# A minibinder against a DUF4440 domain-containing protein from Corallococcus

The target, a Corallococcus DUF4440 domain-containing protein or one domain of it, has the sequence: MSHEATEAAAIRERMQRLYECWNQGDAQAYAACFTEDVDYVAFDGSHIQGRQANAEAHQALFDGVLRGSQLDGEVKSLRFLAPDVALIHTEGVIKLRWQRKAPKGRRSIQTMVAVKREGVWFFTAFQNTRIQPPNAFARFMLRLMTPKRSAAR

The starting design, a helical minibinder of 71 residues, has the sequence: GFTKKKKEILQIVAMADDEEELIEALEHAIKETKNGEIKKALKSILSMVKKGMGVNYEKAIAMLIKVMKKQ

Computed backbone of the complex, before any changes:
């Protein structure tokens, strides 16, 4: 296995650990996957600075509305910006404890940066963006402006 | 302020994006709520939603806040 393939596998393993920590509702373990100085931008645009603040924010959520929630996440892309820096995109959805299944319209995409410190990969940037498909009117207008979509059926 | 429990009930309802999610949220909130007046309000809201009376999470929250202020 190439050095890059080994490092990519290590980052993917850290990502799986991150999902496991969420699914256990363990805010301290979840935050420990991030660097002490992480920049974490949550779903509402709040900028949470630092591992400790991240742990506190998630502890409050796991004690309340996110109790029993399950994160179904997936790495979509991973590339190295430097030997010890990676840029990652993930997609995911959270199923809340009272929902029978995860809502299709609530998927989100994350941009993340991982850094290797003392032989271990940590996430140092996290940006969460809800995937919002164009509304029906916008989709209709896009079809009219696209030559393939203007063809009569 | 509201107590932690009242805030959680409001958050559960506020997470709903559509009618199906709102019904599930309300059913759950009813099960977890011990306060009789809040539970009664939740059941009334659930009935309105199931009857298709145009109650979304914003209206549901406004109704709940009125009850919660009275206890």
């Amino acid at each position: 296995m190439s050095h890059e393939a080994t490092e990519a596998a290590a980052i993917r393993e850290r990502m799986q650990r991150l999902y496991e920590c969420w699914n256990q509702g363990d805010a301290q373990a979840y935050a420990a996957c991030f660097t002490e100085d992480v920049d974490y931008v949550a779903f509402d645009g709040s900028h949470i600075q630092g591992r400790q603040a991240n742990a506190e924010a998630h502890q409050a959520l796991f004690d309340g509305v996110l109790r029993g929630s399950q994160l179904d996440g997936e790495v979509k892309s991973l590339r190295f910006l430097a030997p010890d820096v990676a840029l990652i995109h993930t997609e995911g959805v959270i199923k809340l404890r009272w929902q029978r299944k995860a809502p299709k319209g609530r998927r989100s995409i994350q941009t993340m940066v991982a850094v290797k410190r003392e032989g271990v990969w940590f996430f140092t940037a996290f940006q969460n963006t809800r995937i919002q498909p164009p509304n029906a009117f916008a989709r209709f207008m896009l079809r009219l402006m696209t030559p393939k979509r203007s063809a009569a059926r | 302020g509201f107590t932690k429990k009242k805030k959680e009930i409001l958050q559960i309802v506020a997470m709903a994006d559509d009618e199906e999610e709102l019904i599930e949220a309300l059913e759950h909130a009813i099960k977890e709520t011990k306060n009789g007046e809040i539970k009664k309000a939740l059941k009334s809201i659930l009935s309105m939603v199931k009857k298709g009376m145009g109650v979304n999470y914003e209206k549901a929250i406004a109704m709940l806040i009125k009850v919660m202020k009275k206890q």

The site lies mostly on target loops, where nonpolar Val65, Leu96, Trp98 and Pro103 sit among positively charged Arg67, Arg97, Arg106 and Arg130. The binder faces it with its first two helices and the loop between them. All structures and binding effects here are computed, with no binder made or assayed. Each variant is built from, and compared with, the best design so far, called the working design.

## Helices 1 and 2 and their connecting loop

The first variant, Q11W, E21F and E24I, is predicted to destabilize the complex greatly. In the starting binder, Gln11 rests on target Val65, Glu21 forms a salt bridge with target Arg106, and Glu24 hydrogen-bonds to the backbone of target Arg100. The variant cannot be placed reliably, perhaps because hydrophobic side chains cannot replace those polar bonds.

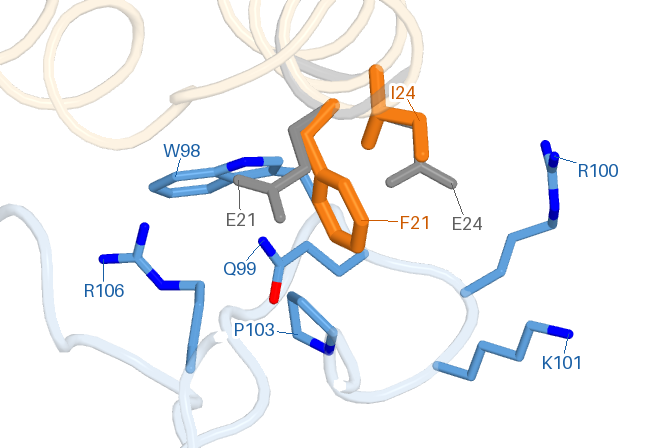
E21F and E24I laid onto the earlier pose near target Arg100, Pro103 and Arg106, with old side chains gray, new ones orange and target residues blue. Each close-up shows one of several predicted models, with close polar atoms joined by dashes; the text counts only contacts that most of the models share.

Together, A14G, M15F and D17E are predicted to improve binding, and they enter the working design. Binder Met15 lay against target Leu96 and Trp98; Phe15 meets target Phe43, Val65, Leu96 and Arg106, keeping a backbone hydrogen bond to that arginine. In the binder's loop, the longer Glu17 preserves salt bridges to target Arg106 and Arg130 and adds packing against Arg106. Either gain could offset binder Gln11 leaving target Val65, while binder position 14 makes no lasting contact.

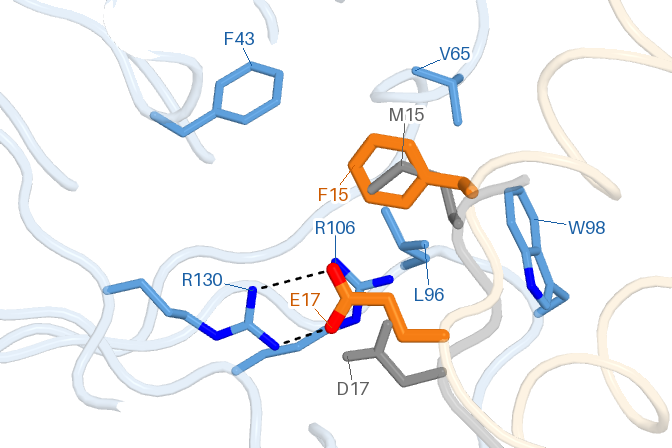
M15F and D17E with target Phe43, Val65, Leu96, Arg106 and Arg130.

The swaps I12F, E21D and E24N are computed to be strongly unfavorable, and no dependable pose emerges. A ring may crowd the place where binder Ile12 meets target Trp98, and binder Asp21, though still acidic, may fall short of target Arg106.

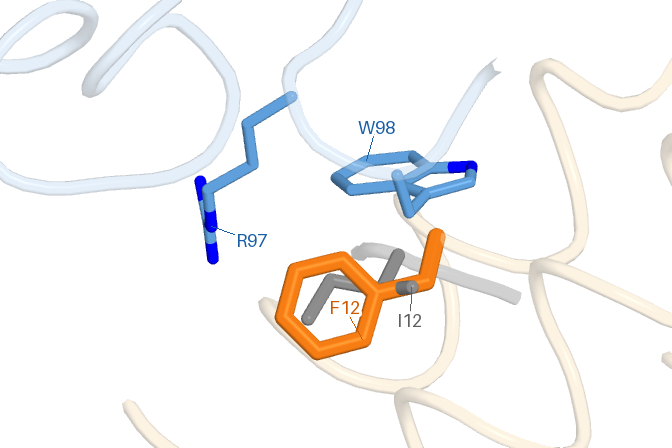
I12F beside target Arg97 and Trp98.

With E8Q and A25I, the design is predicted to bind far worse. Binder Glu8 had paired with target Arg67 and Arg97, and binder Ala25 only grazed target Trp98. The new arrangement is uncertain, but lost charge and added bulk are both plausible causes.

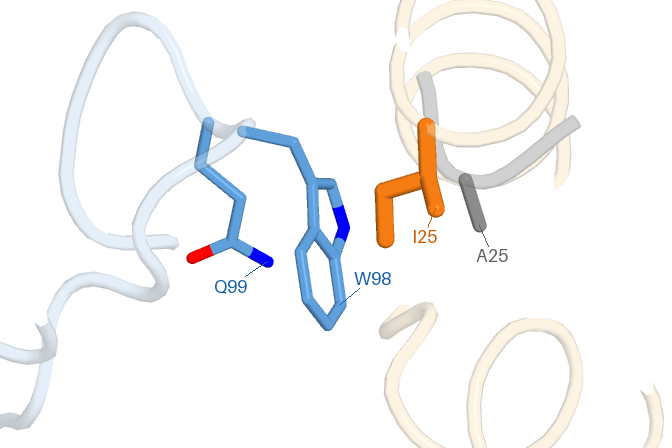
A25I laid onto the earlier pose, near target Trp98 and Gln99.

The combination H28A, Y57R and A62E is predicted to stabilize the complex and is carried forward. Binder Ala28 packs against target Trp98 as the larger histidine did, while the helix 4 swaps make no sustained contact. Binder Glu8 and Gln11 regain target Gly64 and Val65, respectively, although binder Phe15 stops packing against target Arg106 and binder Lys5 nears the like-charged target Arg67. A smaller residue on helix 2 may let helix 1 settle differently, but no swap is isolated.

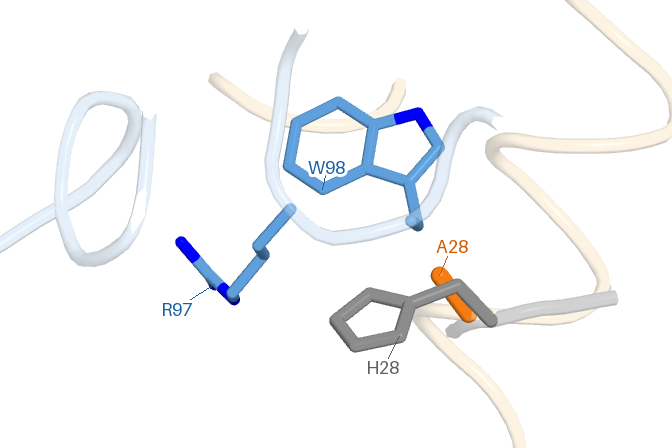
H28A beside target Arg97 and Trp98.

Introducing I12Y, E21L and A25M is predicted to impair binding severely. The swaps enlarge binder positions 12 and 25, both next to target Trp98, and remove an acid paired with target Arg106. Crowding and lost attraction could explain why no clear binding mode is found.

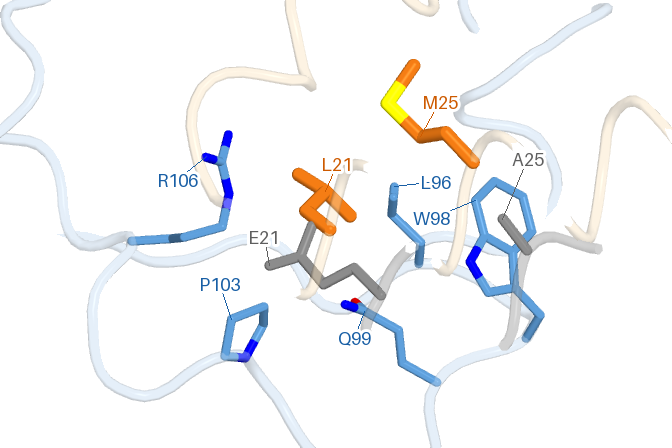
E21L and A25M with target Trp98, Pro103 and Arg106.

A variant carrying K4R, Q11F and E24K is computed to be highly unfavorable, and its position on the target is unresolved. Binder Lys4 and Glu24 only skimmed the target, whereas Gln11 lay against target Val65. A rigid ring may fit poorly there, and reversing the charge at binder position 24 may be costly near so many arginines.

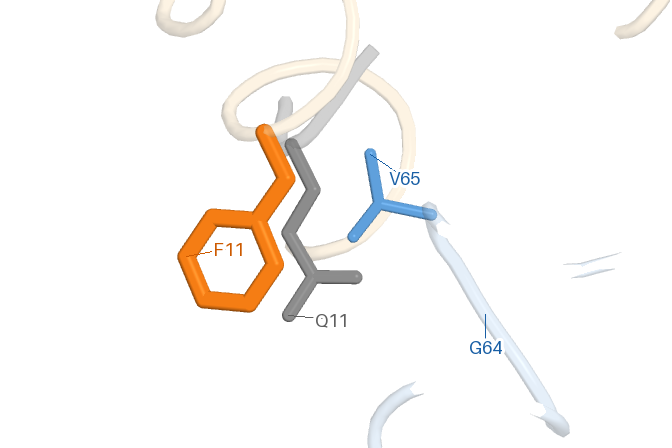
Q11F beside target Gly64 and Val65.

The pair Q11M and E21Q is predicted to impair binding. Binder Met11 still meets target Val65, but neutral Gln21 loses the salt bridge to target Arg106 and only brushes target Gln99 and Pro103. Binder Phe15 also trades its backbone hydrogen bond to that arginine for packing, so a weaker hold on Arg106 is a likely cause.

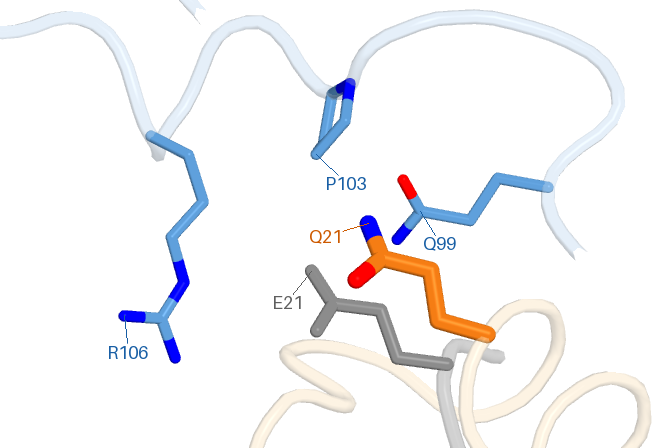
E21Q with target Gln99, Pro103 and Arg106.

Combining E8Y, I12L and E17D is predicted to destabilize the complex markedly, leaving no trustworthy pose. Tyrosine lacks the charge that binder Glu8 offered target Arg67 and Arg97. Leucine also changes the shape presented to target Trp98, and aspartate shortens the acid facing target Arg106 and Arg130, so the cost may be shared.

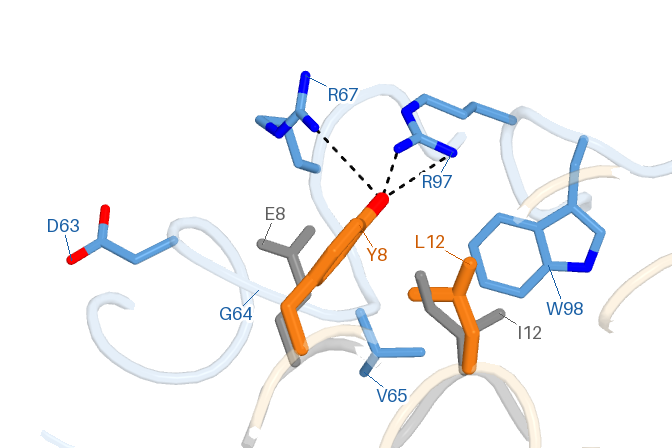
E8Y and I12L with target Gly64, Arg67, Arg97 and Trp98.

## Binder position 15 and the surface beyond the site

The swaps F15M and M53E are computed to be favorable and pass into the working design. Flexible binder Met15 retains the ring's contacts with target Val65 and Leu96, keeps the backbone bond to target Arg106, and also reaches target Trp98. Binder loop position 53 has no stable target contact, though an indirect contribution remains possible.

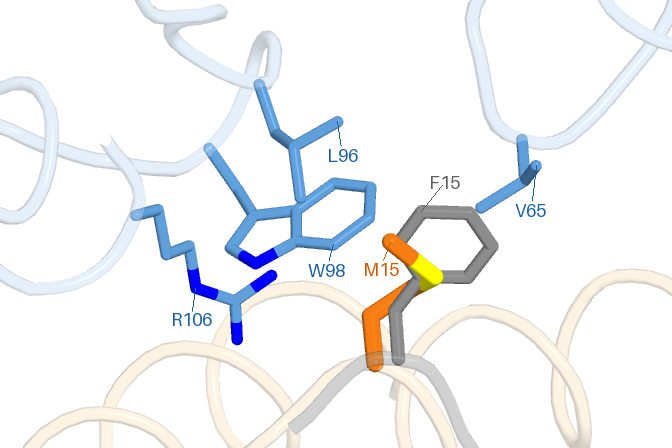
F15M with target Val65, Leu96, Trp98 and Arg106.

A variant with M15F, M48K and K50E is predicted to bind worse. Binder Phe15 gives up methionine's contact with target Trp98, and the helix 3 swaps do not engage the target. The lost packing may matter, but so may changes within the binder itself.

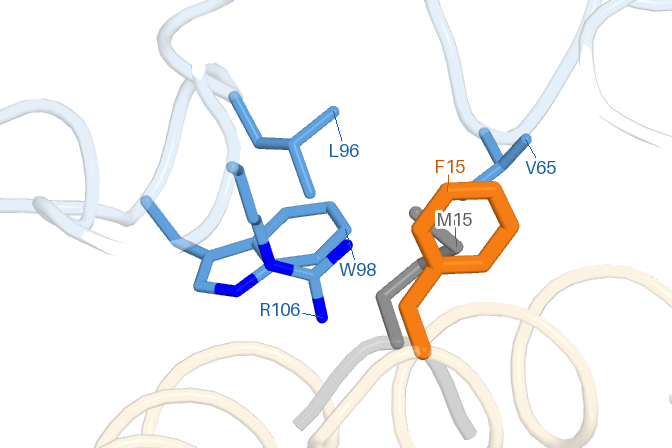
M15F with target Val65, Leu96, Trp98 and Arg106.

Accompanied by K6Q and K66E, M15F is predicted to improve binding, and this variant becomes the working design. Binder Phe15 again leaves target Trp98, but now lies against target Leu66 and Arg106 as well as Val65 and Leu96. Binder Gln11 gains a hydrogen bond to the backbone of target Val65. Neither replaced lysine held the target, though removing positive charge may suit an arginine-rich site. The merit of phenylalanine over methionine thus seems to depend on the accompanying swaps.

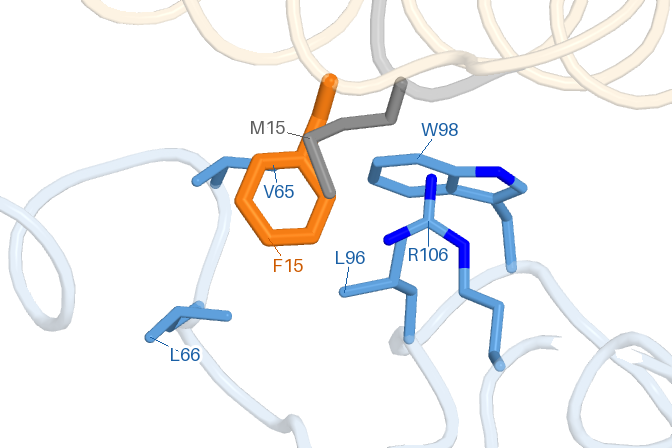
M15F with target Val65, Leu66, Leu96, Trp98 and Arg106.

## The face of helix 1 and its flanking acids

Together, E8H and Q11V are predicted to impair binding greatly. Binder His8, probably mostly neutral, only grazes target Arg67 and Arg97, where glutamate formed salt bridges. Binder Val11 still touches target Val65, but its side chain cannot hydrogen-bond to the backbone, and binder Phe15 loses target Leu66. The remaining packing apparently cannot compensate.

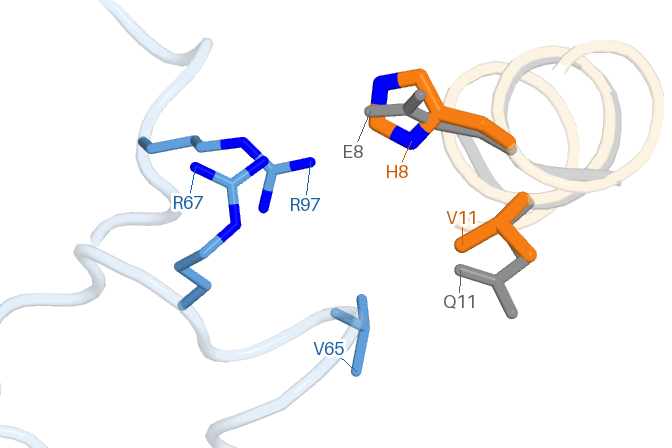
E8H and Q11V near target Val65, Arg67 and Arg97, with the old binder laid onto the new pose.

The pair I12V and F15S is computed to be very unfavorable. Binder Val12 still reaches target Trp98. Binder Ser15 keeps the backbone hydrogen bond but sheds all packing against target Val65, Leu66, Leu96 and Arg106, which suggests that this position needs a sizeable nonpolar side chain.

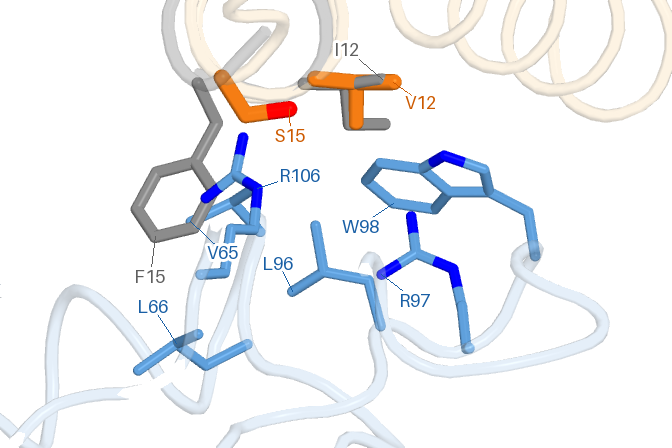
F15S and I12V with target Val65, Leu66, Leu96, Trp98 and Arg106.

With I12L and E21W, the design is predicted to bind much worse, and its placement is uncertain. Tryptophan cannot reproduce the salt bridge from binder Glu21 to target Arg106. Leucine, branching further from the backbone than isoleucine, may also sit less well on target Trp98.

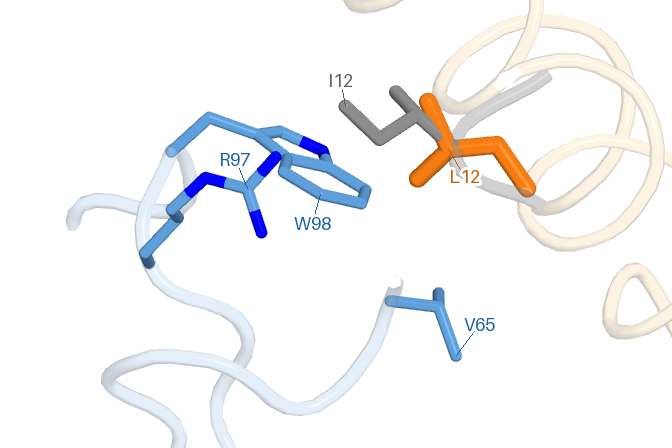
I12L beside target Val65, Arg97 and Trp98.

The swaps I12V and E32L are predicted to destabilize the complex severely. Binder Val12 stays on target Trp98, but Leu32 on binder helix 2 forfeits the salt bridges to target Arg67 and Arg97, and binder Phe15 slips from target Leu66. The missing acid is the likelier cause, although valine may contribute.

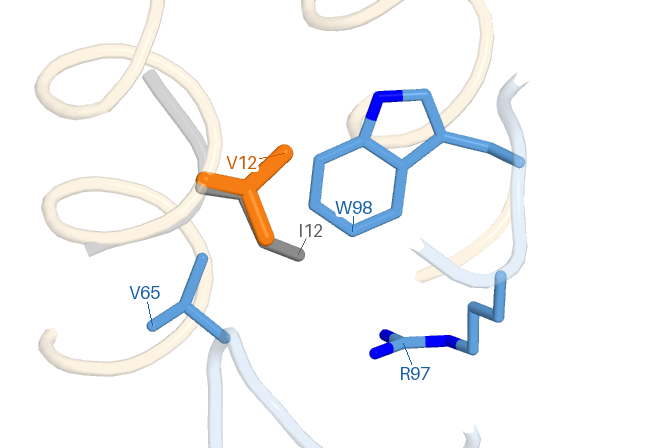
I12V beside target Val65, Arg97 and Trp98.

A variant combining Q11K, F15W and E21W is computed to be strongly unfavorable and yields no credible pose. It puts a positive charge where binder Gln11 bonded to target Val65, enlarges the ring facing target Leu66 and Leu96, and removes an acidic partner of target Arg106. Any of these could disrupt the fit.

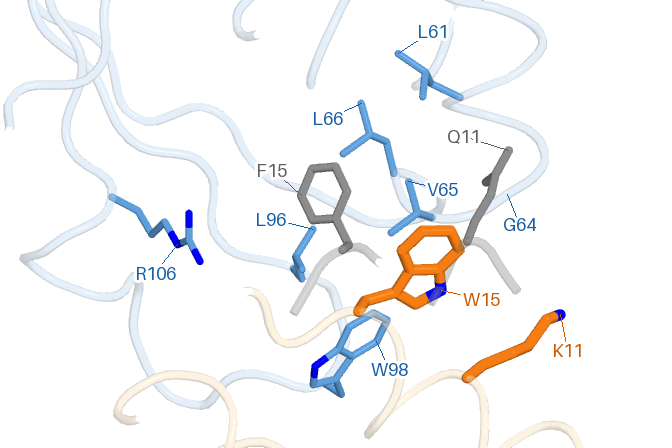
F15W and Q11K with target Val65, Leu66, Leu96 and Arg106.

Introducing Q11G, I12R and E32N is predicted to impair binding sharply. Binder Gly11 all but loses target Val65, and binder Asn32 no longer engages target Arg67 or Arg97. Binder Arg12 still lies along target Trp98 but brings its charge close to target Arg97, probably adding repulsion just where attraction is lost.

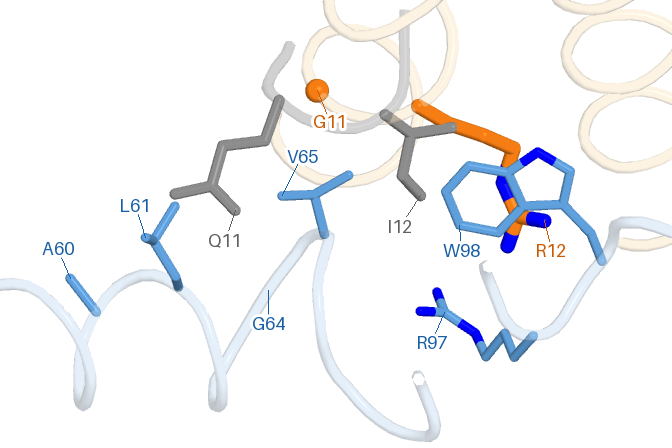
I12R and Q11G with target Gly64, Val65, Arg97 and Trp98.

The variant with E21Q and A28G is predicted to bind worse. Binder Gln21 keeps target Pro103 but loses the salt bridge to target Arg106, and binder Gly28 scarcely reaches target Trp98. On binder helix 1, Gln11 loses its hydrogen bond and Phe15 its contact with target Leu66. Lost charge may combine here with glycine's tendency to loosen a helix.

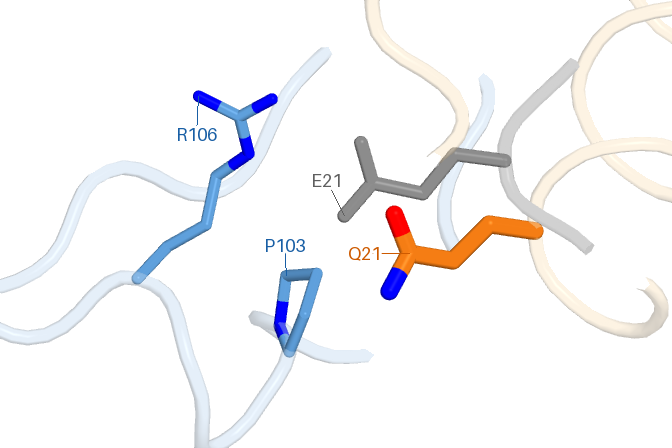
E21Q beside target Pro103 and Arg106.

## The interface as a whole

The best design overall is the one formed by adding K6Q, M15F and K66E, and it is predicted to bind far better than the starting design. It also retains A14G, D17E, H28A, M53E, Y57R and A62E.

Its sequence is: GFTKKQKEILQIVGFAEDEEELIEALEAAIKETKNGEIKKALKSILSMVKKGEGVNREKAIEMLIEVMKKQ

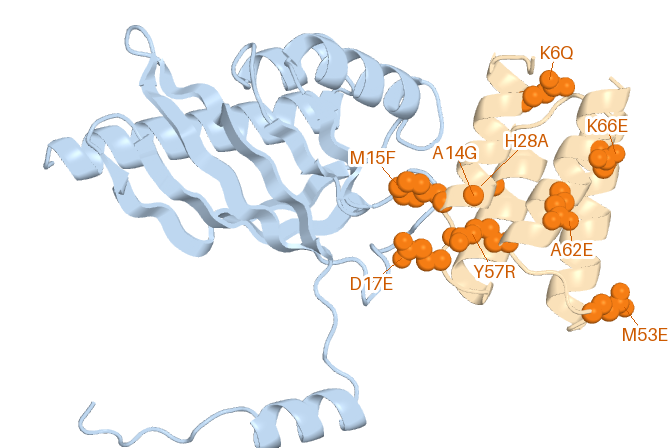
The final complex, with the target pale blue, the binder pale orange and side chains that differ from the start as orange spheres.

The predictions favor a nonpolar center flanked by acids, although every variant combines swaps, so preferences at single positions are inferred. Binder Glu8 and Glu32 pair with target Arg67 and Arg97. On the other flank, binder Glu17 and Glu21 hold target Arg106, with the former also reaching target Arg130.

In the center, the favored binder has Ile12 and a small Ala28 against target Trp98, and Gln11 offering both packing and a hydrogen bond to target Val65. Binder position 15 suits phenylalanine or methionine, depending on context, over target Val65 and Leu96.

The predictions weigh against neutralizing or shortening these glutamates, placing further positive charge near target Arg97, and replacing binder Gln11 or Ile12, even when isoleucine gives way only to leucine or valine. They also disfavor designs with added bulk at binder position 25, glycine at 28, or a residue as small as serine or as large as tryptophan at 15.